User: A tryptophan on one of the target's strands lies among proline, methionine and isoleucine side chains at the site I want to bind. The target is an SCP domain-containing protein from Streptomyces, and I start from a 77-residue minibinder.

Target: MTSNDLLATAAQRHSADMASRDYFSHTSPDGTDPGDRITAAGYRWSTYGENIAKGQRTPADVMKSWMDSPGHRANILNCSFKEMGIGKQDSGGGPVWTQKFGAR

Starting binder: ELSREEFRSIFSELRKEYRNPRPRNLFQAFLLLLESTRYYTHETVDNYIRLFRHLVKEIEDDDDDDSGSGSSVDEED

This is the structural model for those sequences.
Amino acid sequence: MTSNDLLATAAQRHSADMASRDYFSHTSPDGTDPGDRITAAGYRWSTYGENIAKGQRTPADVMKSWMDSPGHRANILNCSFKEMGIGKQDSGGGPVWTQKFGAR
Amino acid sequence: ELSREEFRSIFSELRKEYRNPRPRNLFQAFLLLLESTRYYTHETVDNYIRLFRHLVKEIEDDDDDDSGSGSSVDEED
């Protein structure tokens, strides 16, 4: 996997939105899903995935939590994803993290 | 303090240890996450590497996991 700026833009937007509107979900309150958000950022995808976390303060804590969760772990270990982007937004309830995966 | 060059050298050597696709994917996710957050202190990098090596071992052990006690907030259950 390599870094992708469009996935990172979408990830940062989602983290910021979850912090701003005080929700924690893959689906935004407007009904948009992770695919809609990366499409809106300009990423053309054949497949995608998303992990989110809230409250962990360090990358180590985040990765431990995701790897302890079978669904999140499956996304990280999925070799079909070729690109990744990260977003982090500080909030009153702790940082909100978004990890986005994709392939073209 | 750990320089960016030392950081890159450490992860370059770790990358060479892994030929299997899943440990390599985990390595790349670790690297990209740490780089995007800029956590380069000695303590954070040392903790990060320890966690990475532990998780790689779990991946290699868990590829054939029978899940006799189910997954939960705990790593094994």

Advisor: That residue is the target's Trp97, and the binder faces the site with its second and third helices. Every structure and outcome here is a computational prediction, with no assay behind it.

User: The first step is Leu33Pro + Leu55Met + Glu58Lys. In the binder, Leu33 touches target Pro59, Met63, Ile86 and Trp97, Leu55 touches target Met67, and Glu58 sits near the like-charged target Asp68. Is this an improvement on the start?

Advisor: No, it is predicted to be a large step backward, so the start remains the working design. No reliable bound arrangement emerges. Proline probably disrupts the second helix at a central contact, though the three swaps cannot be separated.

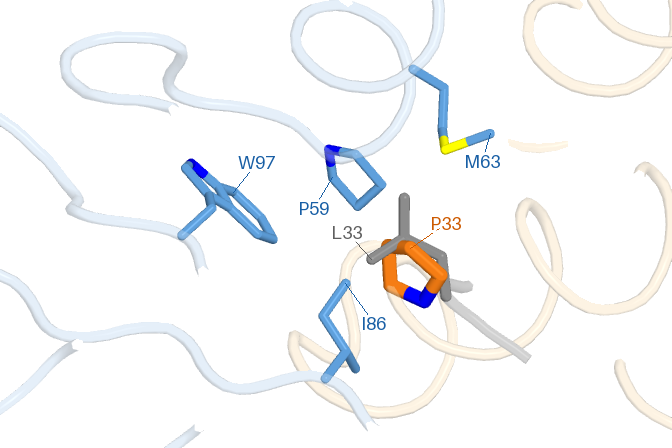
Leu33Pro beside target Pro59, Met63, Ile86 and Trp97, with the old side chain gray, the new one orange and target residues blue. The close-ups each come from a single predicted structure, whose polar contacts are dashed; the discussion ignores those that don't recur across predictions.

User: Binder Phe30 rests against target Met63. Does Phe30Met cost us any binding?

Advisor: No, it gains predicted binding and joins the working design. Met30 touches the same target methionine, so the contacts alone don't explain the gain. A flexible, nonpolar chain may fit there better than a rigid ring.

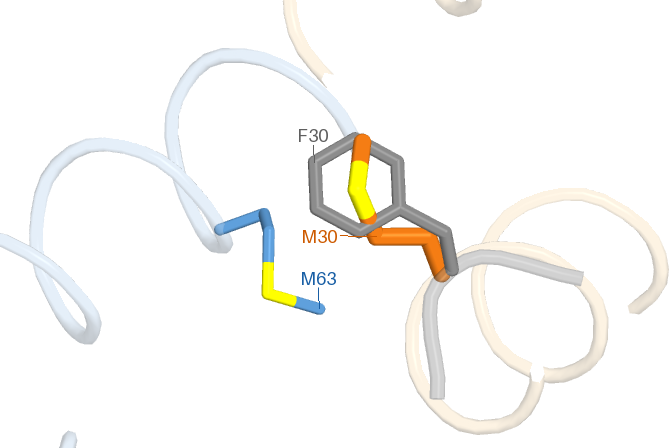
Phe30Met beside target Met63.

User: Binder Leu32 lies against target Ser3 and Met84. Rank Leu32Ile against the working design.

Advisor: They look equivalent in the predictions, so leucine stays. Isoleucine keeps both contacts and adds target Thr2, while binder Asn25 gains a hydrogen bond to the backbone of target Ile76. Either nonpolar shape seems to fit.

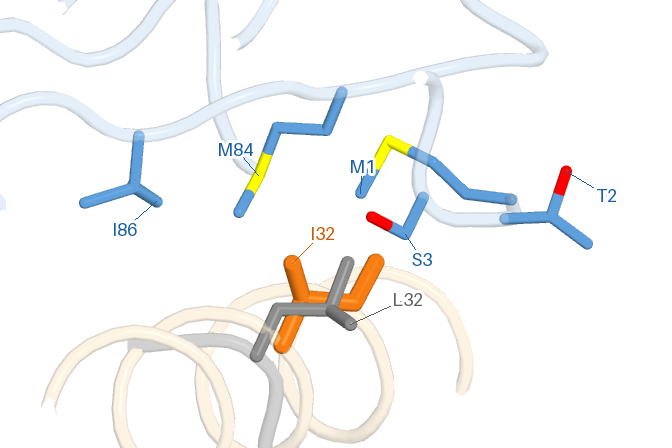
Leu32Ile with target Thr2, Ser3 and Met84.

User: Ser72, in the binder's tail, has no lasting target contact. Would I regret ordering Ser72Asp?

Advisor: Not really; predicted binding is unchanged, and serine stays. The aspartate finds no partner either, which probably explains the indifference.

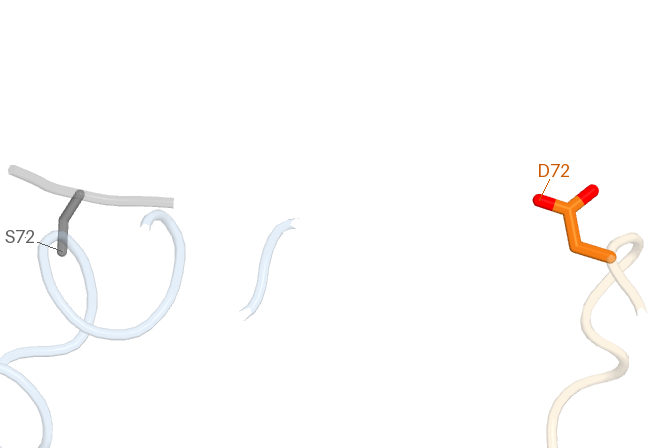
Ser72Asp, with the old binder overlaid on the new pose and no target residue close enough to draw.

User: Binder Arg22 touches target Leu77, Met30 touches target Met63, and Asp77 grazes target Lys54 and Gln56. My colleague thinks Arg22Ile + Met30Phe + Asp77Ser binds more poorly than the working design. Is that so?

Advisor: Yes, the predictions agree, and the swaps are dropped. Ile22 and Ser77 hold no steady contact, Phe30 still meets target Met63, and binder Ile59 loses target Met67. Undoing the earlier methionine swap plausibly accounts for part of the loss.

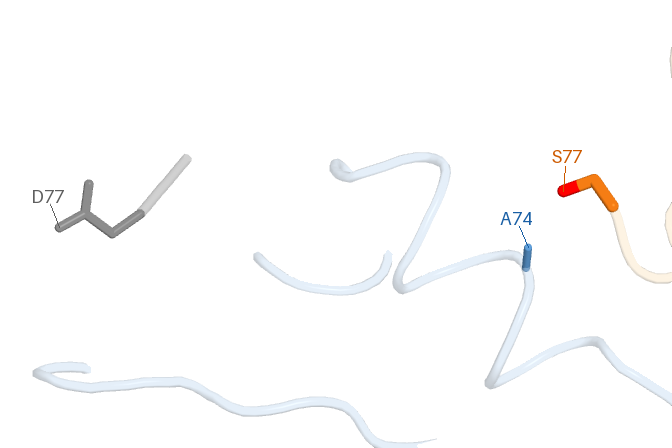
Asp77Ser near target Ala74, with the old binder overlaid on the new pose.

User: Binder Leu34 brushes target Pro59, Leu51 sits against target Ala60, and Asp74 skims target Ile52 and His72. Is Leu34Ile + Leu51Glu + Asp74Asn an improvement?

Advisor: No, it is a predicted setback and is not kept. Ile34 and Glu51 retain their neighbors, while Asn74 has none. The binder shifts, its Leu26 gaining target Met63 and its Asn25 losing target Cys79. A charge against the nonpolar target Ala60 is a plausible culprit, but is not isolated.

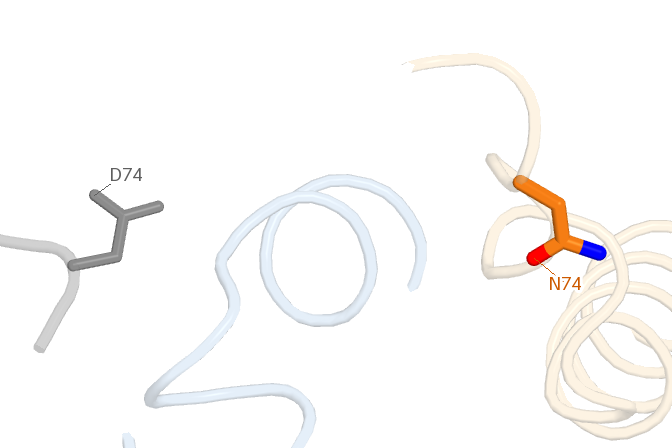
Asp74Asn, with the old binder overlaid on the new pose and no target residue within drawing range.

User: Does Leu51Val alone cost anything, given that leucine's contact with target Ala60?

Advisor: No cost; modelled binding holds, and the working design keeps leucine. Valine leans on target Lys64 instead. The position apparently accepts a smaller nonpolar side chain, perhaps because the hydrocarbon part of lysine offers another surface.

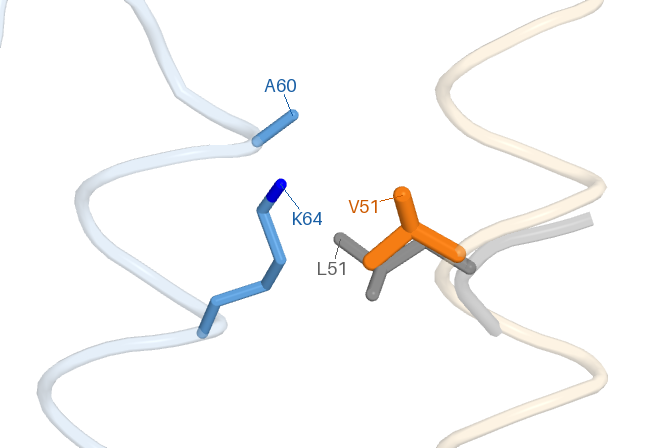
Leu51Val with target Ala60 and Lys64.

User: Binder Leu26 touches target Met67, Leu32 touches target Ser3 and Met84, and Asp62 forms a salt bridge with target Arg73. How does Leu26Phe + Leu32Phe + Asp62Ser rank?

Advisor: The working design is predicted to bind more strongly, and it stands. Phe26 adds target Met63 and Leu77, Phe32 adds target Met1 and Thr2, and the tail picks up target His26, Glu50 and Asn75. But Ser62 loses the salt bridge, and binder Gln28 leaves target Met1. The lost charge pair or crowding by the rings may outweigh the added contacts.

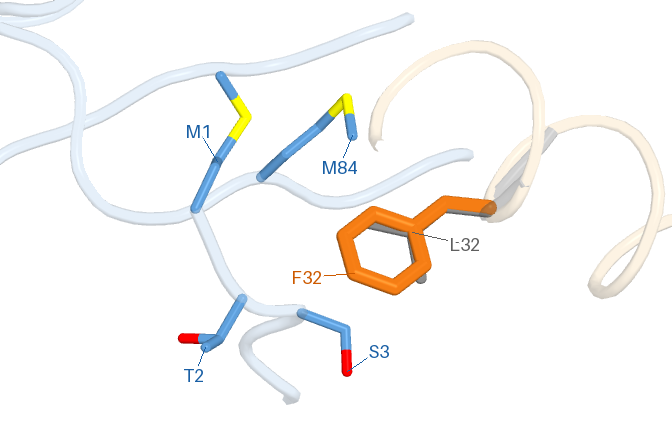
Leu32Phe with target Met1, Thr2, Ser3 and Met84.

User: Binder Met30 meets target Met63, Leu33 nestles among target Pro59, Val62, Met63, Ile86 and Trp97, and Glu76 grazes target Phe24. Would I regret Met30His + Leu33Met + Glu76Phe?

Advisor: Probably; predicted binding gets far worse, so none is kept. His30 still touches target Met63, Met33 adds target Trp66, and binder Tyr39 gains target Thr58, while Phe76 finds no partner. The contacts don't explain so large a loss. Polar histidine may suit the greasy surface poorly, or methionine may fit the pocket less snugly than leucine.

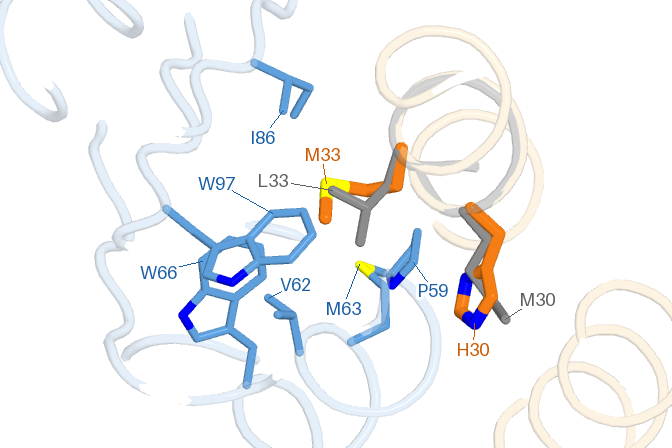
Leu33Met and Met30His with target Pro59, Val62, Met63, Trp66, Ile86 and Trp97.

User: Binder Leu26 lies on target Met67, Leu32 on target Ser3 and Met84, and Asp74 just reaches target Ile52 and His72. My colleague expects Leu26Phe + Leu32Glu + Asp74Met to weaken binding. What is your view?

Advisor: The predictions back your colleague, by a wide margin, and the working design stands. The binder shifts: Phe26 touches target Met63, Met67 and Ile76, Glu32 keeps leucine's partners, and Met74 skims target His26, Glu50 and Asn75. A charge against target Met84 may be costly. Leu26Phe now features in two weaker variants, though never alone.

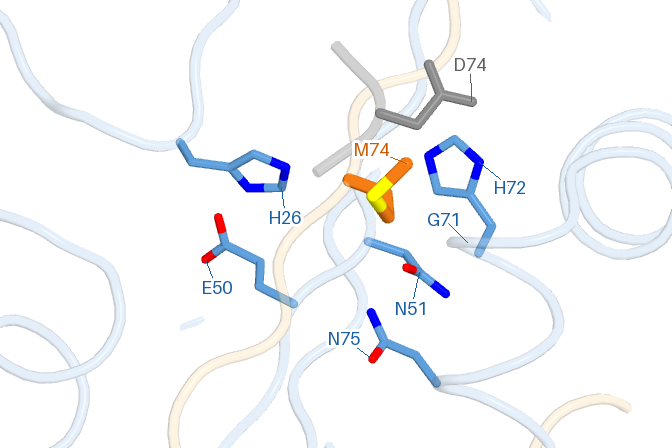
Asp74Met near target His26, Glu50 and Asn75, with the old binder overlaid on the new pose.

User: Binder Arg22 rests on target Leu77. Is Arg22Lys an improvement?

Advisor: No, it is predicted to be on par, so arginine stays. Lysine keeps the contact, probably because both residues offer a long hydrocarbon stem.

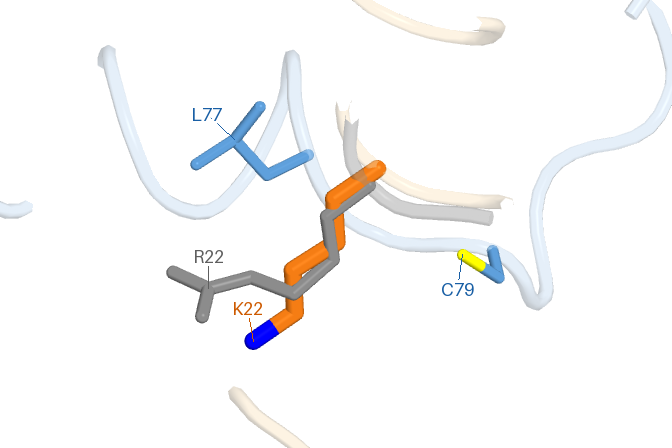
Arg22Lys with target Leu77 and Cys79.

User: Glu75, in the binder's tail, brushes target Phe24. Does Glu75Leu cost us binding?

Advisor: No, computed binding holds steady, and the swap is not adopted. Leucine settles against target Ala53 and Ser65, but contacts from a presumably mobile tail may be too fleeting to help.

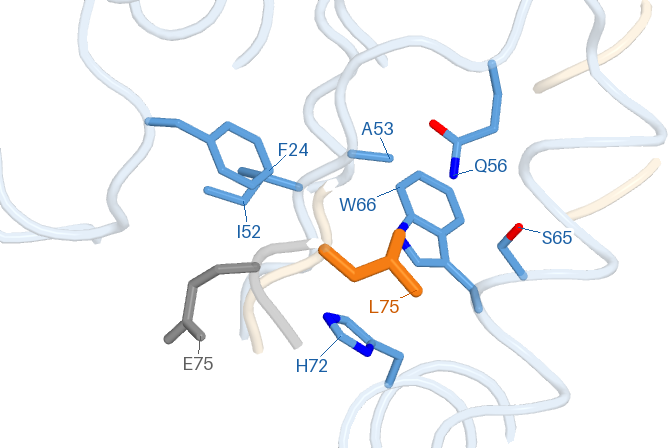
Glu75Leu with target Phe24, Ala53 and Ser65.

User: Binder Asn25 touches target Cys79 and hydrogen-bonds to the backbone of target Asn78. Which binds more strongly, Asn25Gln or the working design?

Advisor: The variant appears stronger in the predictions and becomes the working design. Gln25 hydrogen-bonds to the backbones of target Asn78 and Phe81 and lies against target Met1, Leu77, Asn78 and Cys79. The extra methylene probably lets the amide reach further into this loop. Binder Gln28 also gains a hydrogen bond to the backbone of target Met1, and Leu32 gains target Thr2. These gains seem to outweigh binder Arg22, Ala29 and Leu33 losing target Leu77, Met84 and Val62, respectively.

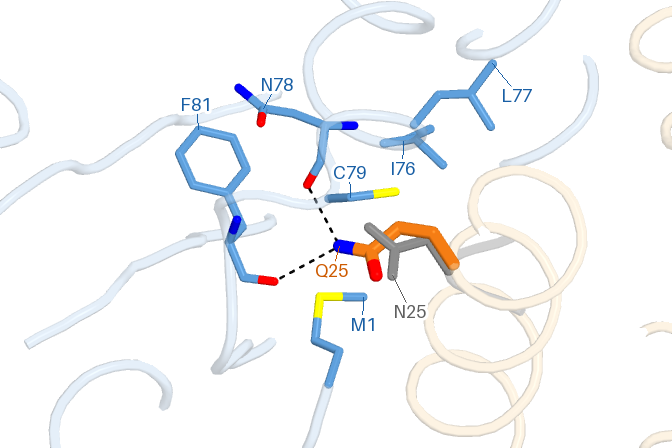
Asn25Gln with target Met1, Leu77, Asn78, Cys79 and Phe81.

User: Binder Thr41, Glu76 and Asp77 now have no stable target contact. Would I regret Thr41Ser + Glu76Ser + Asp77Gln?

Advisor: No, predicted binding improves, and all three enter the working design. Ser41 remains out of contact, Ser76 grazes target His26, Ile52 and His72, and Gln77 grazes target Phe24 and Ile52. Such light contacts explain little. Shedding two negative charges near target Glu50 might help, but no single swap can be credited.

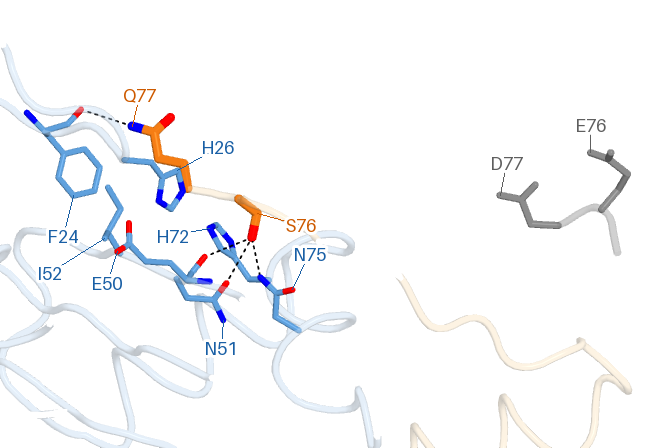
Asp77Gln and Glu76Ser near target Phe24, His26, Glu50, Ile52 and His72, with the old binder overlaid on the new pose.

User: Binder Leu55 presses on target Met67. My colleague says Leu55Val binds more poorly. Do you agree?

Advisor: Yes, it is predicted to be far weaker, so leucine stays. Valine still touches target Met67, but the binder shifts, and its Leu51 moves from target Ala60 to Met63. Valine is shorter and less comfortable in a helix, so it may fail to hold the third helix in place.

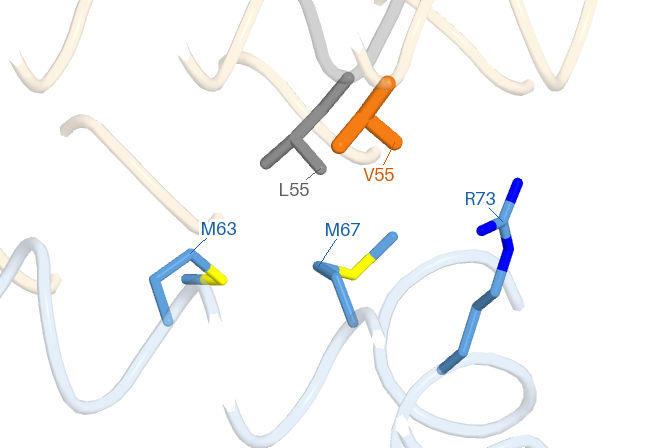
Leu55Val with target Met63, Met67 and Arg73.

User: Binder Glu43 and Ser72 have no steady partners, and Glu75 skims target His26. Is Glu43Ser + Ser72Asp + Glu75Ala an improvement?

Advisor: No, it comes out level in the predictions and is not adopted. None of the new residues holds a target contact, consistent with these positions contributing little.

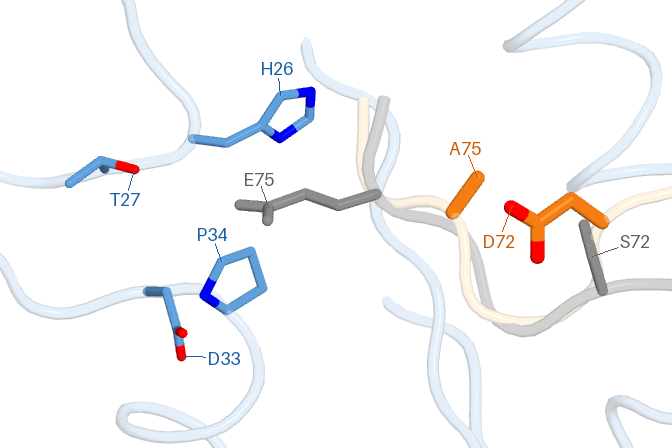
Glu75Ala and Ser72Asp with target His26, Thr27, Asp33 and Pro34.

User: Binder Leu55 touches target Met67, Asp62 pairs with target Arg73, and Gln77 brushes target Phe24 and Ile52. Does Leu55Tyr + Asp62Asn + Gln77Asp cost us anything?

Advisor: Yes, predicted binding weakens, so the swaps are dropped. Tyr55 keeps target Met67 and adds a hydrogen bond to target Asp68, but Asn62 loses the salt bridge and Asp77 has no lasting contact. Both variants that neutralize binder Asp62 fare worse, which suggests the charge matters, though neither isolates it.

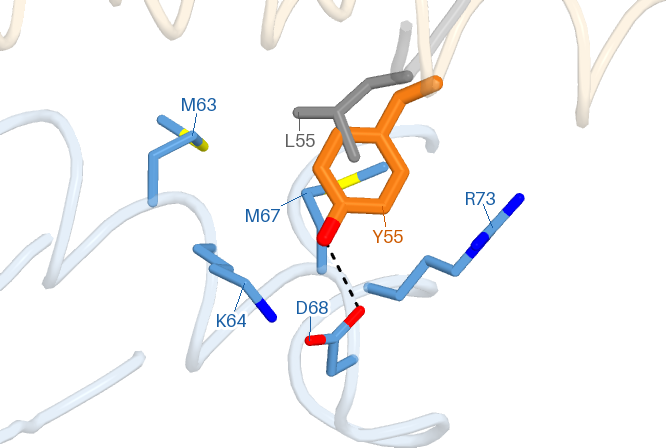
Leu55Tyr with target Met67, Asp68 and Arg73.

User: Which design is best overall, and what does this target want?

Advisor: The best carries Asn25Gln + Phe30Met + Thr41Ser + Glu76Ser + Asp77Gln. It is predicted to bind far better than the start, with a confidently modelled interface.

Final binder: ELSREEFRSIFSELRKEYRNPRPRQLFQAMLLLLESTRYYSHETVDNYIRLFRHLVKEIEDDDDDDSGSGSSVDESQ

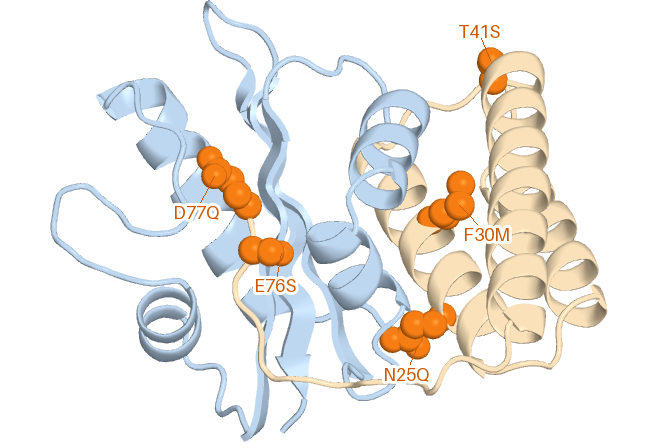
The whole final complex, with the target pale blue, the binder pale orange and side chains that differ from the start as orange spheres.

Advisor: The predictions favor a nonpolar center with polar anchors at its edges. On the binder's second helix, Leu33 sits among target Pro59, Met63, Ile86 and Trp97, flanked by binder Leu34, Ser36 and Thr37. Methionine is preferred to phenylalanine at binder position 30, against target Met63. Binder Leu26, Leu55 and Ile59 cover target Met67, and Tyr48 covers target Pro59 and Ala60. Binder position 32 accepts leucine or isoleucine, and position 51 leucine or valine.

At the edges, the predictions favor binder Gln25 reaching the backbones of target Asn78 and Phe81, Gln28 bonding to target Met1, and probably Asp62 facing target Arg73. Neutral, polar residues at binder positions 76 and 77 belong to the best design, though their role is uncertain.

The clearest thing to avoid is valine at binder position 55. Combined swaps also argue, less directly, against proline or methionine at 33, histidine at 30, phenylalanine at 26, glutamate at 32 or 51, and loss of the charge at 62. Extra contacts alone, whether from bulky rings or the tail, do not ensure better predicted binding.